Side-chain changes in a minibinder against a response regulator receiver domain

The starting design was a 72-residue minibinder with three helices, set against a largely helical face of a response regulator receiver domain-containing protein from Imperialibacter.

Target sequence: MAAKKFHVFIVDDDPSFRFITKKLCEKEPSIGLIEDFEDIYDALRQIMLHKKSAENLPDVILLDLNFPTLNGWEFLEGFVDLQVSLAKKIPVFVISSSLLNSDRARAKEIDIVKGFFSKPITLEQVTSIMQSLTPL

Starting binder sequence: PPLSPAERRRRNKRGLKELFRLILTSGTDGDEAEREIAELLRRYDPAAAPKRERRARRRARARRLGLPPRNR

Here is the predicted structure of the unmutated complex.
Amino acid sequence: MAAKKFHVFIVDDDPSFRFITKKLCEKEPSIGLIEDFEDIYDALRQIMLHKKSAENLPDVILLDLNFPTLNGWEFLEGFVDLQVSLAKKIPVFVISSSLLNSDRARAKEIDIVKGFFSKPITLEQVTSIMQSLTPL
Amino acid sequence: PPLSPAERRRRNKRGLKELFRLILTSGTDGDEAEREIAELLRRYDPAAAPKRERRARRRARARRLGLPPRNR
């Protein structure tokens, strides 16, 4: 039986961090498809396009919380509710420049957020994220 | 007159809530839903709409050609 290859969304408006994160994901053998988005709306458009097709939805989203005109907390509030309309649950890992304990605590209260990492993310952290996606 | 940063953030927050509502309630297929999203985004952020449309067209072309998404 062939091993599953994960589909990853990277959502970050910073082109340097988005590029670095994508390159780290390319080194992770369990990842088969990577899509990166500078814009939350473009990522949601892709999710809507495939909302009834589990195999075409991402398996995980790596999300930066800060965007110039919107923040990731507003996305997370709506995305929790959206999960009921999707063909599968899509866990989110927050990648943030923030060192605030209040942000970490807030992230832990959000069911779909499965981890919180400081920028820059490392290959070890990418591997750990993918290992956590293995169903029981 | 141009919106202040705070006014833009409030408009964008309203637009995001409307987008989530559209996704939750839409019974249309992917292409029709994508067009509805594009129209909504043009109303809430018209300055960004051409860039979003170009990215969407590149992704659709890549899918038709069997190429990875987000090519040059």
């Amino acid at each position: 039986m062939a091993a599953k290859k994960f589909h990853v969304f990277i959502v970050d408006d910073d082109p340097s961090f988005r590029f670095i994160t994508k390159k780290l994901c390319e080194k992770e053998p369990s990842i088969g498809l990577i899509e990166d988005f500078e814009d939350i709306y473009d990522a949601l458009r892709q999710i809507m396009l495939h909302k009834k097709s589990a195999e075409n939805l991402p398996d995980v989203i790596l999300l930066d919380l800060n965007f110039p005109t919107l923040n990731g907390w507003e996305f997370l509030e709506g995305f929790v509710d959206l999960q009921v309309s999707l063909a599968k649950k899509i866990p989110v890992f927050v990648i943030s420049s923030s060192l605030l304990n209040s942000d970490r605590a807030r992230a832990k209260e959000i069911d779909i957020v499965k981890g919180f990492f400081s920028k820059p993310i490392t290959l070890e952290q990418v591997t750990s994220i993918m290992q956590s996606l293995t169903p029981l | 007159p141009p919106l202040s940063p705070a006014e833009r953030r409030r408009r964008n927050k309203r637009g995001l809530k409307e987008l989530f509502r559209l996704i939750l309630t839409s019974g249309t297929d992917g292409d029709e839903a994508e067009r509805e999203i594009a129209e909504l985004l043009r109303r809430y952020d018209p300055a960004a709409a051409p860039k979003r449309e170009r990215r969407a067209r590149r992704r659709a072309r890549a899918r038709r050609l069997g190429l990875p998404p987000r090519n040059r």

The binder's first helix laid Leu16, Leu19, Phe20 and Ile23 across a hydrophobic patch that included target Tyr41, Leu44, Met48, Leu70, Phe75, Phe79 and Leu82. Its second helix covered target Arg45 and Met48, and its third brought basic side chains to target Glu35, Glu38, Asp39 and Asp42.

All structures and effects on binding described here were computed by a model, not measured. Each mutant was built on and compared with the best design up to that point, called the reference.

The predicted effect of p.Ser26Ala was negative, and the starting design remained the reference. Binder Ser26, in the loop after the first helix, had made a backbone hydrogen bond to target Lys51. The mutant could not be placed reliably on the target. Alanine can make the same backbone bond, so that contact did not explain the result.

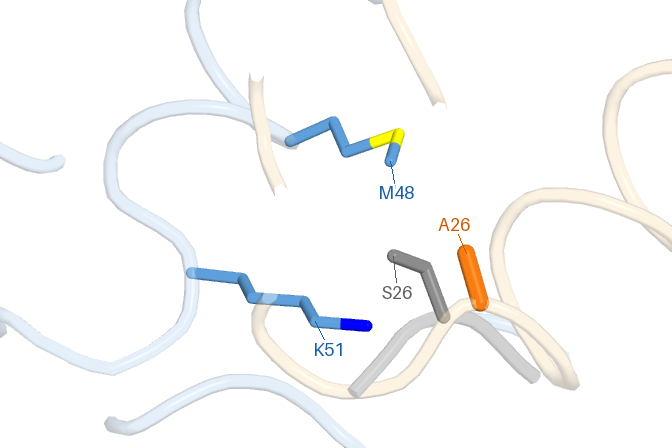
The p.Ser26Ala site, with the old side chain in gray, the new one in orange, and target Met48 and Lys51 in blue. Only one of the repeated predictions is pictured each time, with dashes for its possible hydrogen bonds; the text goes by what most predictions agree on, which may be fewer bonds.

For p.Asn12Ala, the predicted effect was positive. In the binder's first helix, Asn12 had hydrogen-bonded to the side chain and backbone of target Thr69. Alanine instead packed against target Thr69 and Leu70, while keeping a backbone bond to target Tyr41. Farther away, binder Arg55 gained contact with target Glu38, and binder Arg63 with target Gln46. A methyl group may have suited this target loop better than an amide, which is costly to strip of water. This mutant became the reference.

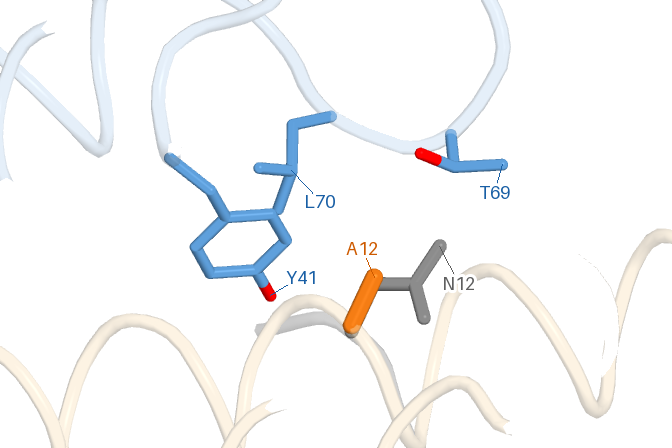
The p.Asn12Ala site beside target Tyr41, Thr69 and Leu70.

Together, p.Lys13Tyr and p.Gly15Tyr had a strongly negative predicted effect and were dropped. On the first helix, binder Lys13 had rested on target Leu70 and formed a salt bridge with target Glu74, while binder Gly15 only grazed target Tyr41. No dependable binding arrangement emerged. Either the lost charge or crowding by the new rings could have been responsible.

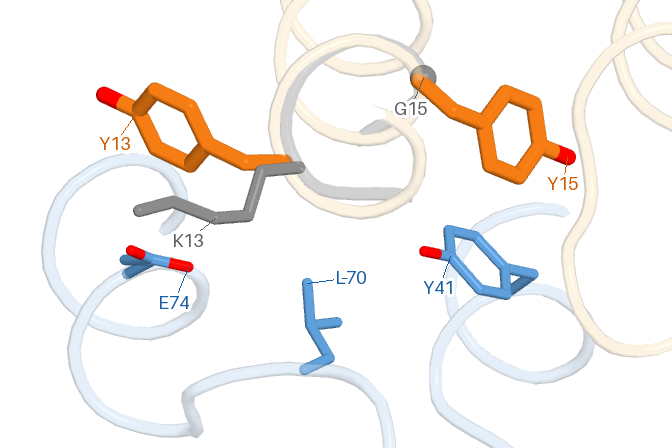
The p.Lys13Tyr and p.Gly15Tyr sites with target Tyr41, Leu70 and Glu74.

The change p.Leu22Lys gave a large negative predicted effect, leaving the reference as it was. Binder Leu22, late in the first helix, had lain against target Met48, and the mutant's position on the target was uncertain. A charged amine was probably a poor replacement for leucine beside the nonpolar methionine.

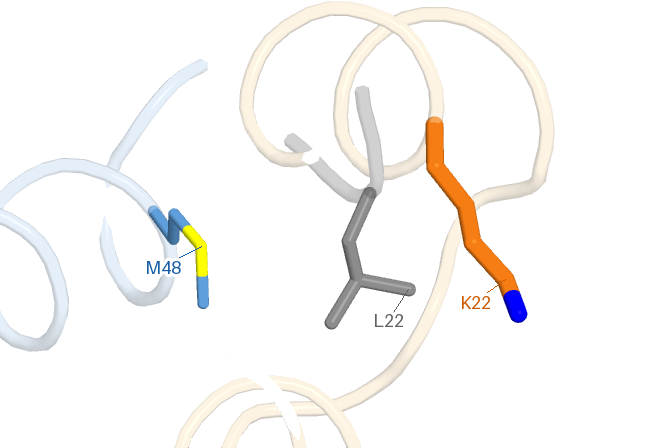
The p.Leu22Lys site next to target Met48.

With p.Leu16Val, the predicted effect was strongly negative, so leucine stayed. Binder Leu16 had reached target Tyr41, Leu70 and Glu74. Valine still touched the first two but lost the glutamate contact and a backbone bond to the tyrosine. The binder shifted, gaining a backbone bond from its Gly30 to target Leu49 but losing salt bridges from its Arg52 to target Asp39 and its Glu53 to target Arg45. Valine is shorter and less favorable in helices, and it may have seated the first helix poorly.

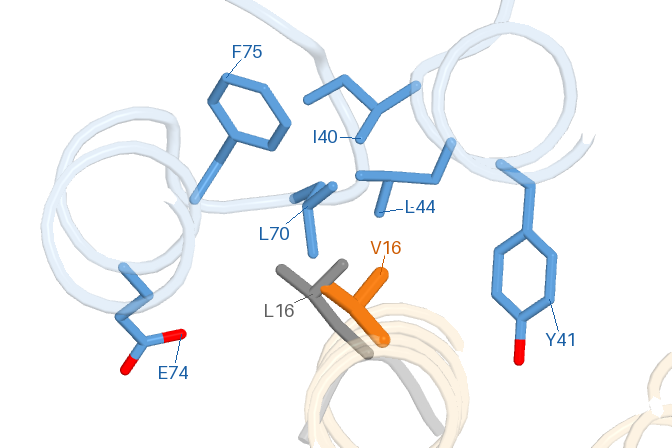
The p.Leu16Val site among target Ile40, Tyr41, Leu44, Leu70, Glu74 and Phe75.

The mutant p.Phe20Ala had a strongly negative predicted effect and was set aside. From the first helix, binder Phe20 had occupied a pocket lined by target Leu44, Phe75, Gly78, Phe79 and Leu82. No convincing complex was modelled with alanine, whose methyl group presumably left this hydrophobic pocket largely empty.

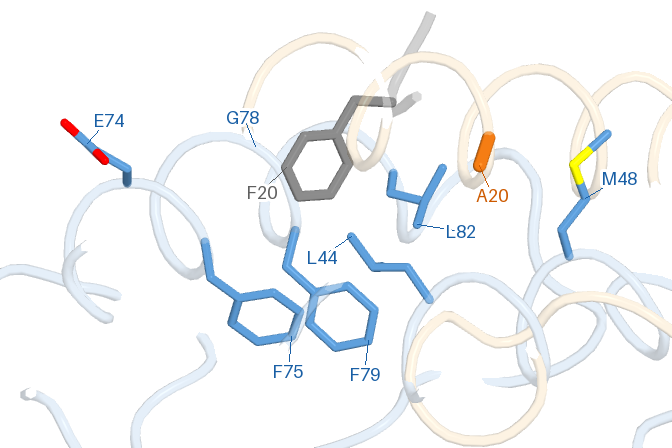
The p.Phe20Ala mutant laid onto the reference pose, with target Leu44, Phe75, Gly78, Phe79 and Leu82.

When p.Arg9Glu was combined with p.Glu53Leu, the predicted effect was strongly negative, and neither was kept. Binder Arg9 in the first helix had only brushed target Thr69, whereas binder Glu53 in the third had formed a salt bridge with target Arg45. The mutant had no trustworthy placement. Leucine cannot make that bridge, and a new glutamate may have been unwelcome near an acidic target surface, but the two effects could not be separated.

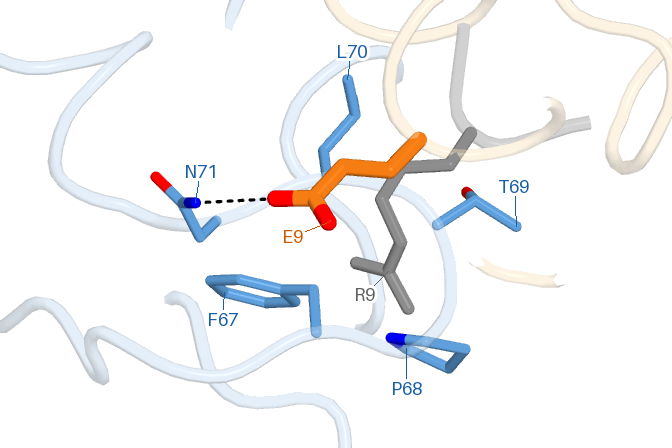
The p.Arg9Glu site near target Phe67, Pro68, Thr69, Leu70 and Asn71.

The change p.Arg52Phe gave a large positive predicted effect. In the third helix, binder Arg52 had paired with target Asp39 and leaned on target Tyr41. Phenylalanine lay against target Asp42 and Arg45 instead. Target Tyr41 now met binder Asp45 and Ala48, hydrogen-bonding to the aspartate, and gave up its bonds to the backbone of binder Ala12 and Leu16. The salt bridge from binder Lys13 to target Glu74 also disappeared. An aromatic ring can pack well against arginine, and this, with the new setting for the tyrosine, apparently outweighed the lost polar contacts. The mutant became the reference, carrying Ala12 and Phe52.

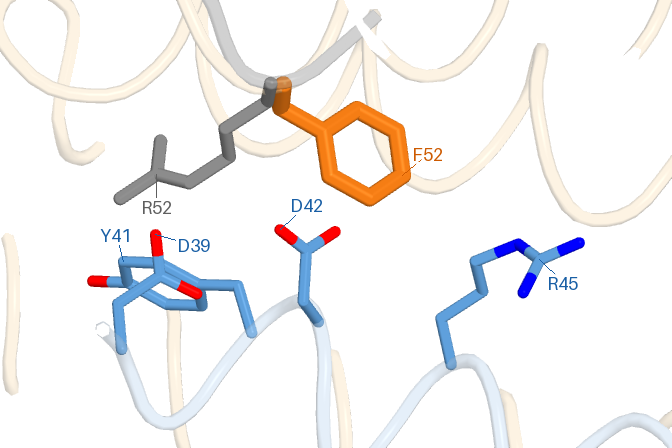
The p.Arg52Phe site with target Asp39, Tyr41, Asp42 and Arg45.

The predicted effect of p.Thr28Tyr was about neutral, and it was not adopted. Binder Thr28, in the loop between the first two helices, had skimmed target Met48 and Leu49. Tyrosine packed more fully on the methionine, but binder Leu22 and Ala33 lost their contacts with it. The ring seemed to exchange one source of packing for another.

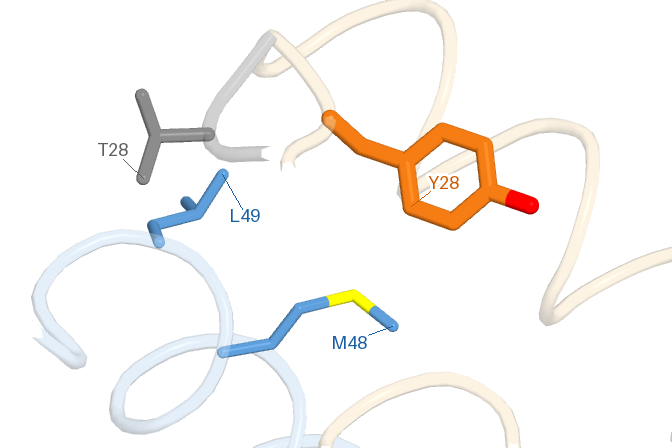
The p.Thr28Tyr site beside target Met48 and Leu49.

Pairing p.Arg8Ala with p.Glu39Arg had an essentially neutral predicted effect, so the reference stood. Binder position 8, in the first helix, made only glancing contact with target Thr69 before and after. Binder position 39, in the second, had no persistent partner with either side chain. Both probably lay too far toward the margins for their charges to matter much.

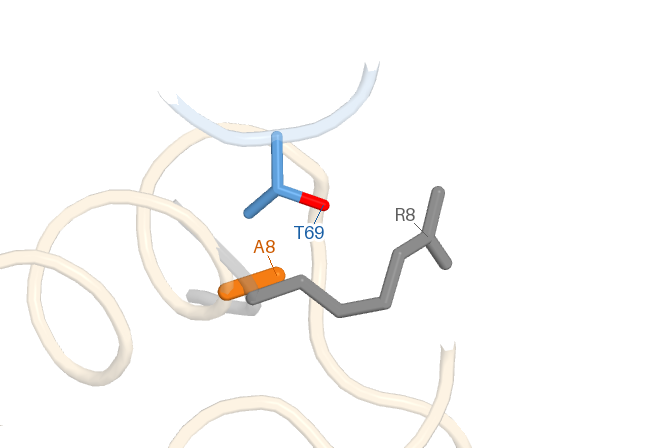
The p.Arg8Ala site near target Thr69.

For p.Glu34Trp, the predicted effect was negative, and glutamate was retained. Binder Glu34 in the second helix had both packed against target Arg45 and formed a salt bridge with it. Tryptophan kept only the packing, and binder Phe52 lost contact with the same arginine. Gains elsewhere, such as binder Leu19 meeting target Tyr41, apparently did not make up for disturbing the arginine's partners.

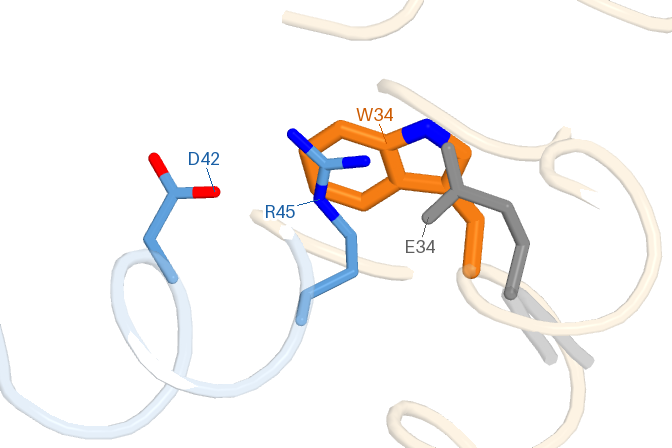
The p.Glu34Trp site with target Asp42 and Arg45.

The combination of p.Leu24His and p.Gly30Leu was about neutral in its predicted effect and was not carried forward. At the end of the first helix, binder His24 preserved leucine's contact with target Leu82 and added hydrogen bonds to target Ser85 and, through the backbone, target Lys51. In the second helix, binder Leu30 settled against target Leu49, which glycine had scarcely reached. Binder Arg55, however, stopped packing against target Glu38. Added contacts did not by themselves mean stronger predicted binding.

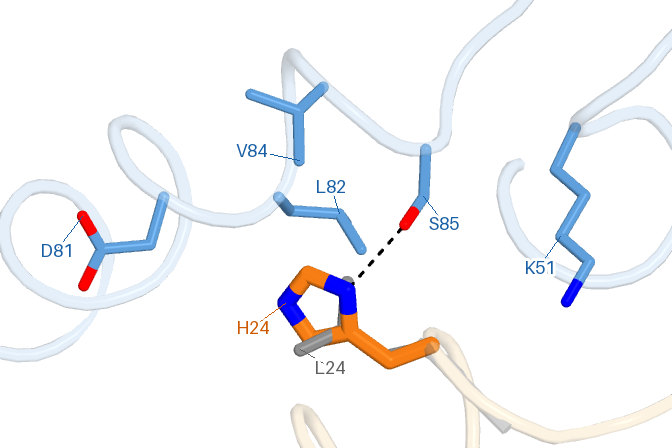
The p.Leu24His site among target Lys51, Asp81, Leu82, Val84 and Ser85.

Introducing p.Phe20Trp with p.Lys51Thr had a negative predicted effect, and both were discarded. Binder Trp20 contacted the same pocket residues as phenylalanine. In the third helix, binder Lys51 had formed a salt bridge with target Glu38, which threonine hardly touched. The lost charge pair was a plausible cause, although a poorer fit of the larger ring could not be excluded.

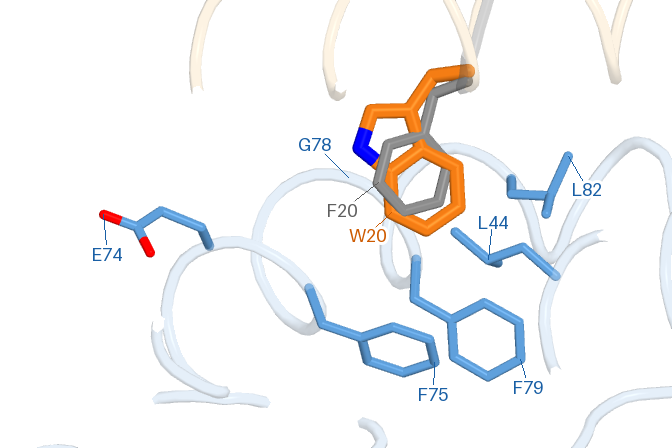
The p.Phe20Trp site with target Leu44, Phe75, Gly78, Phe79 and Leu82.

With p.Arg55Ile, the predicted effect was strongly negative, and the reference was unchanged. From the third helix, binder Arg55 had formed salt bridges with target Glu38, Asp39 and Asp42. Isoleucine retained only packing against the glutamate. This acidic cluster appeared to need a long, positively charged side chain that could be shared among neighboring carboxylates.

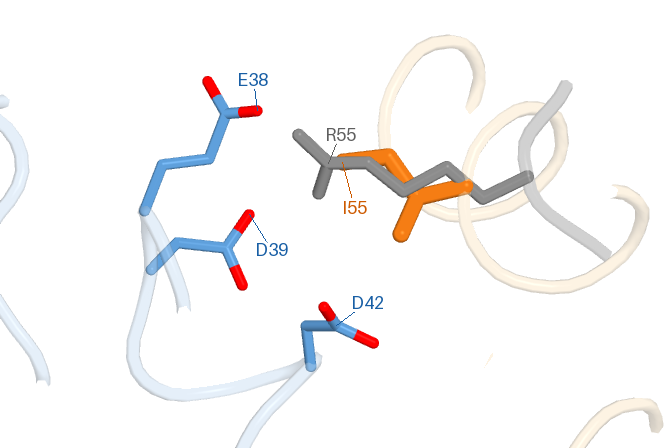
The p.Arg55Ile site facing target Glu38, Asp39 and Asp42.

The mutant p.Phe52Met had a large negative predicted effect, so phenylalanine stayed. Methionine gave up the ring's packing on target Asp42 and Arg45, made a backbone bond to that arginine, and leaned on target Tyr41 as binder Arg52 once had. The tyrosine lost binder Asp45 and Ala48 and regained its bonds to the first helix's backbone. This return toward the earlier arrangement suggested that the position benefited from the ring's shape, beyond hydrophobicity alone.

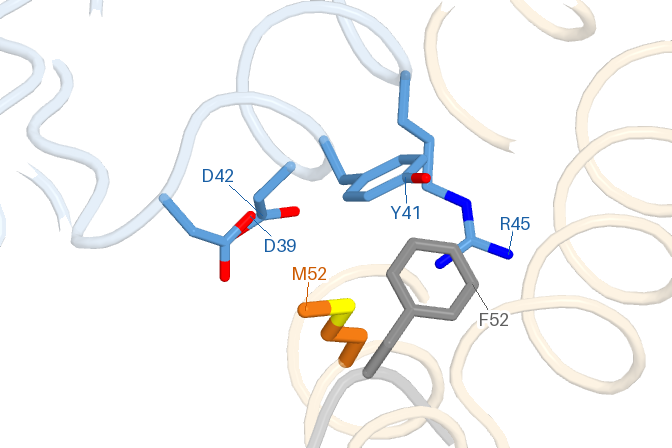
The p.Phe52Met site with target Asp39, Tyr41, Asp42 and Arg45.

Together, p.Ser26Ala and p.Gly30Pro had a positive predicted effect, and this mutant became the reference. Binder Ala26 kept the backbone bond to target Lys51, while binder Pro30 packed against target Leu49, which glycine had only grazed. Proline is often tolerated at the start of a helix and may have steadied the second one. The alanine change alone had been unfavorable, but on a different reference, and proline was never tried alone, so the gain belonged to the pair.

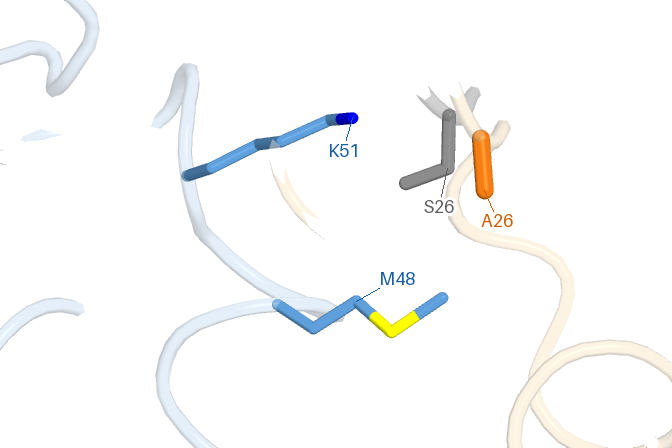
The p.Ser26Ala site beside target Met48 and Lys51.

When p.Asp45Val was combined with p.Arg59Thr, the predicted effect was strongly negative, and neither was kept. Binder Asp45, in the loop before the third helix, had hydrogen-bonded to target Tyr41 and packed against it and target Thr69. Valine kept only the tyrosine packing. In the third helix, binder Arg59 had formed a salt bridge with target Asp42 while lying close to the like charge of target Arg45. Threonine hydrogen-bonded to that arginine but lost the bridge, and binder Phe52 also lost contact with target Asp42. Either change could have driven the decline.

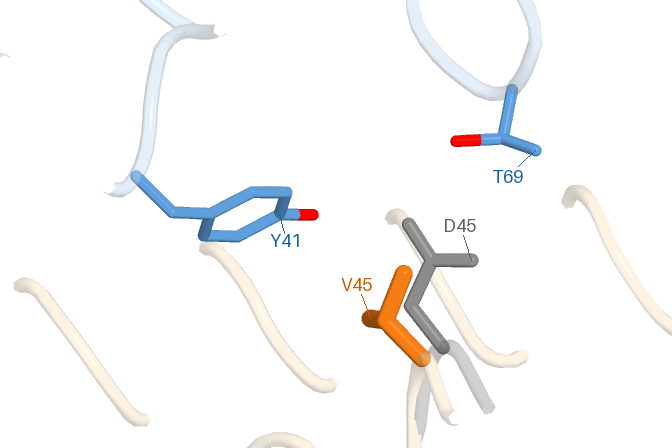
The p.Asp45Val site with target Tyr41 and Thr69.

The best design overall carried p.Asn12Ala, p.Ser26Ala, p.Gly30Pro and p.Arg52Phe. Its predicted binding was far better than that of the start, and its interface was modelled with confidence.

Final binder sequence: PPLSPAERRRRAKRGLKELFRLILTAGTDPDEAEREIAELLRRYDPAAAPKFERRARRRARARRLGLPPRNR

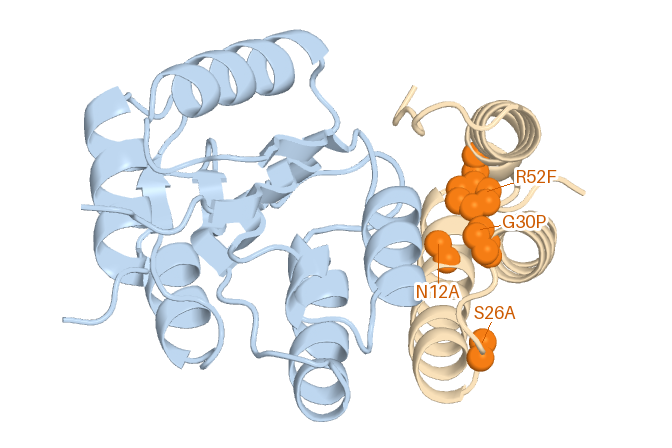
The whole final complex, with the target in pale blue, the binder in pale orange, and side chains that differ from the start as orange spheres.

Against this target, the predictions favored a binder with a nonpolar face on its first helix. That meant Phe20 in the pocket around target Phe75 and Phe79, Leu16 reaching target Leu70 and Glu74, Leu22 on target Met48, and a small Ala12 against target Thr69. Binder Ala26 and Pro30 were favored as a pair near target Lys51 and Leu49. On the third helix, the clearest preferences were for an aromatic Phe52 against target Asp42 and Arg45, and a basic Arg55 at the target's acidic cluster. Binder Glu34 was preferred to tryptophan opposite target Arg45. Binder Lys13, Asp45, Lys51 and Arg59 also appeared worth keeping, though that evidence came only from paired changes.

The predictions disfavored shrinking the hydrophobic anchors, placing lysine at binder position 22, replacing the ring at binder position 52 with a flexible chain, and trading the salt bridges of binder Glu34 or Arg55 for nonpolar bulk. Larger side chains at the rim, such as binder Tyr28, brought no clear predicted benefit.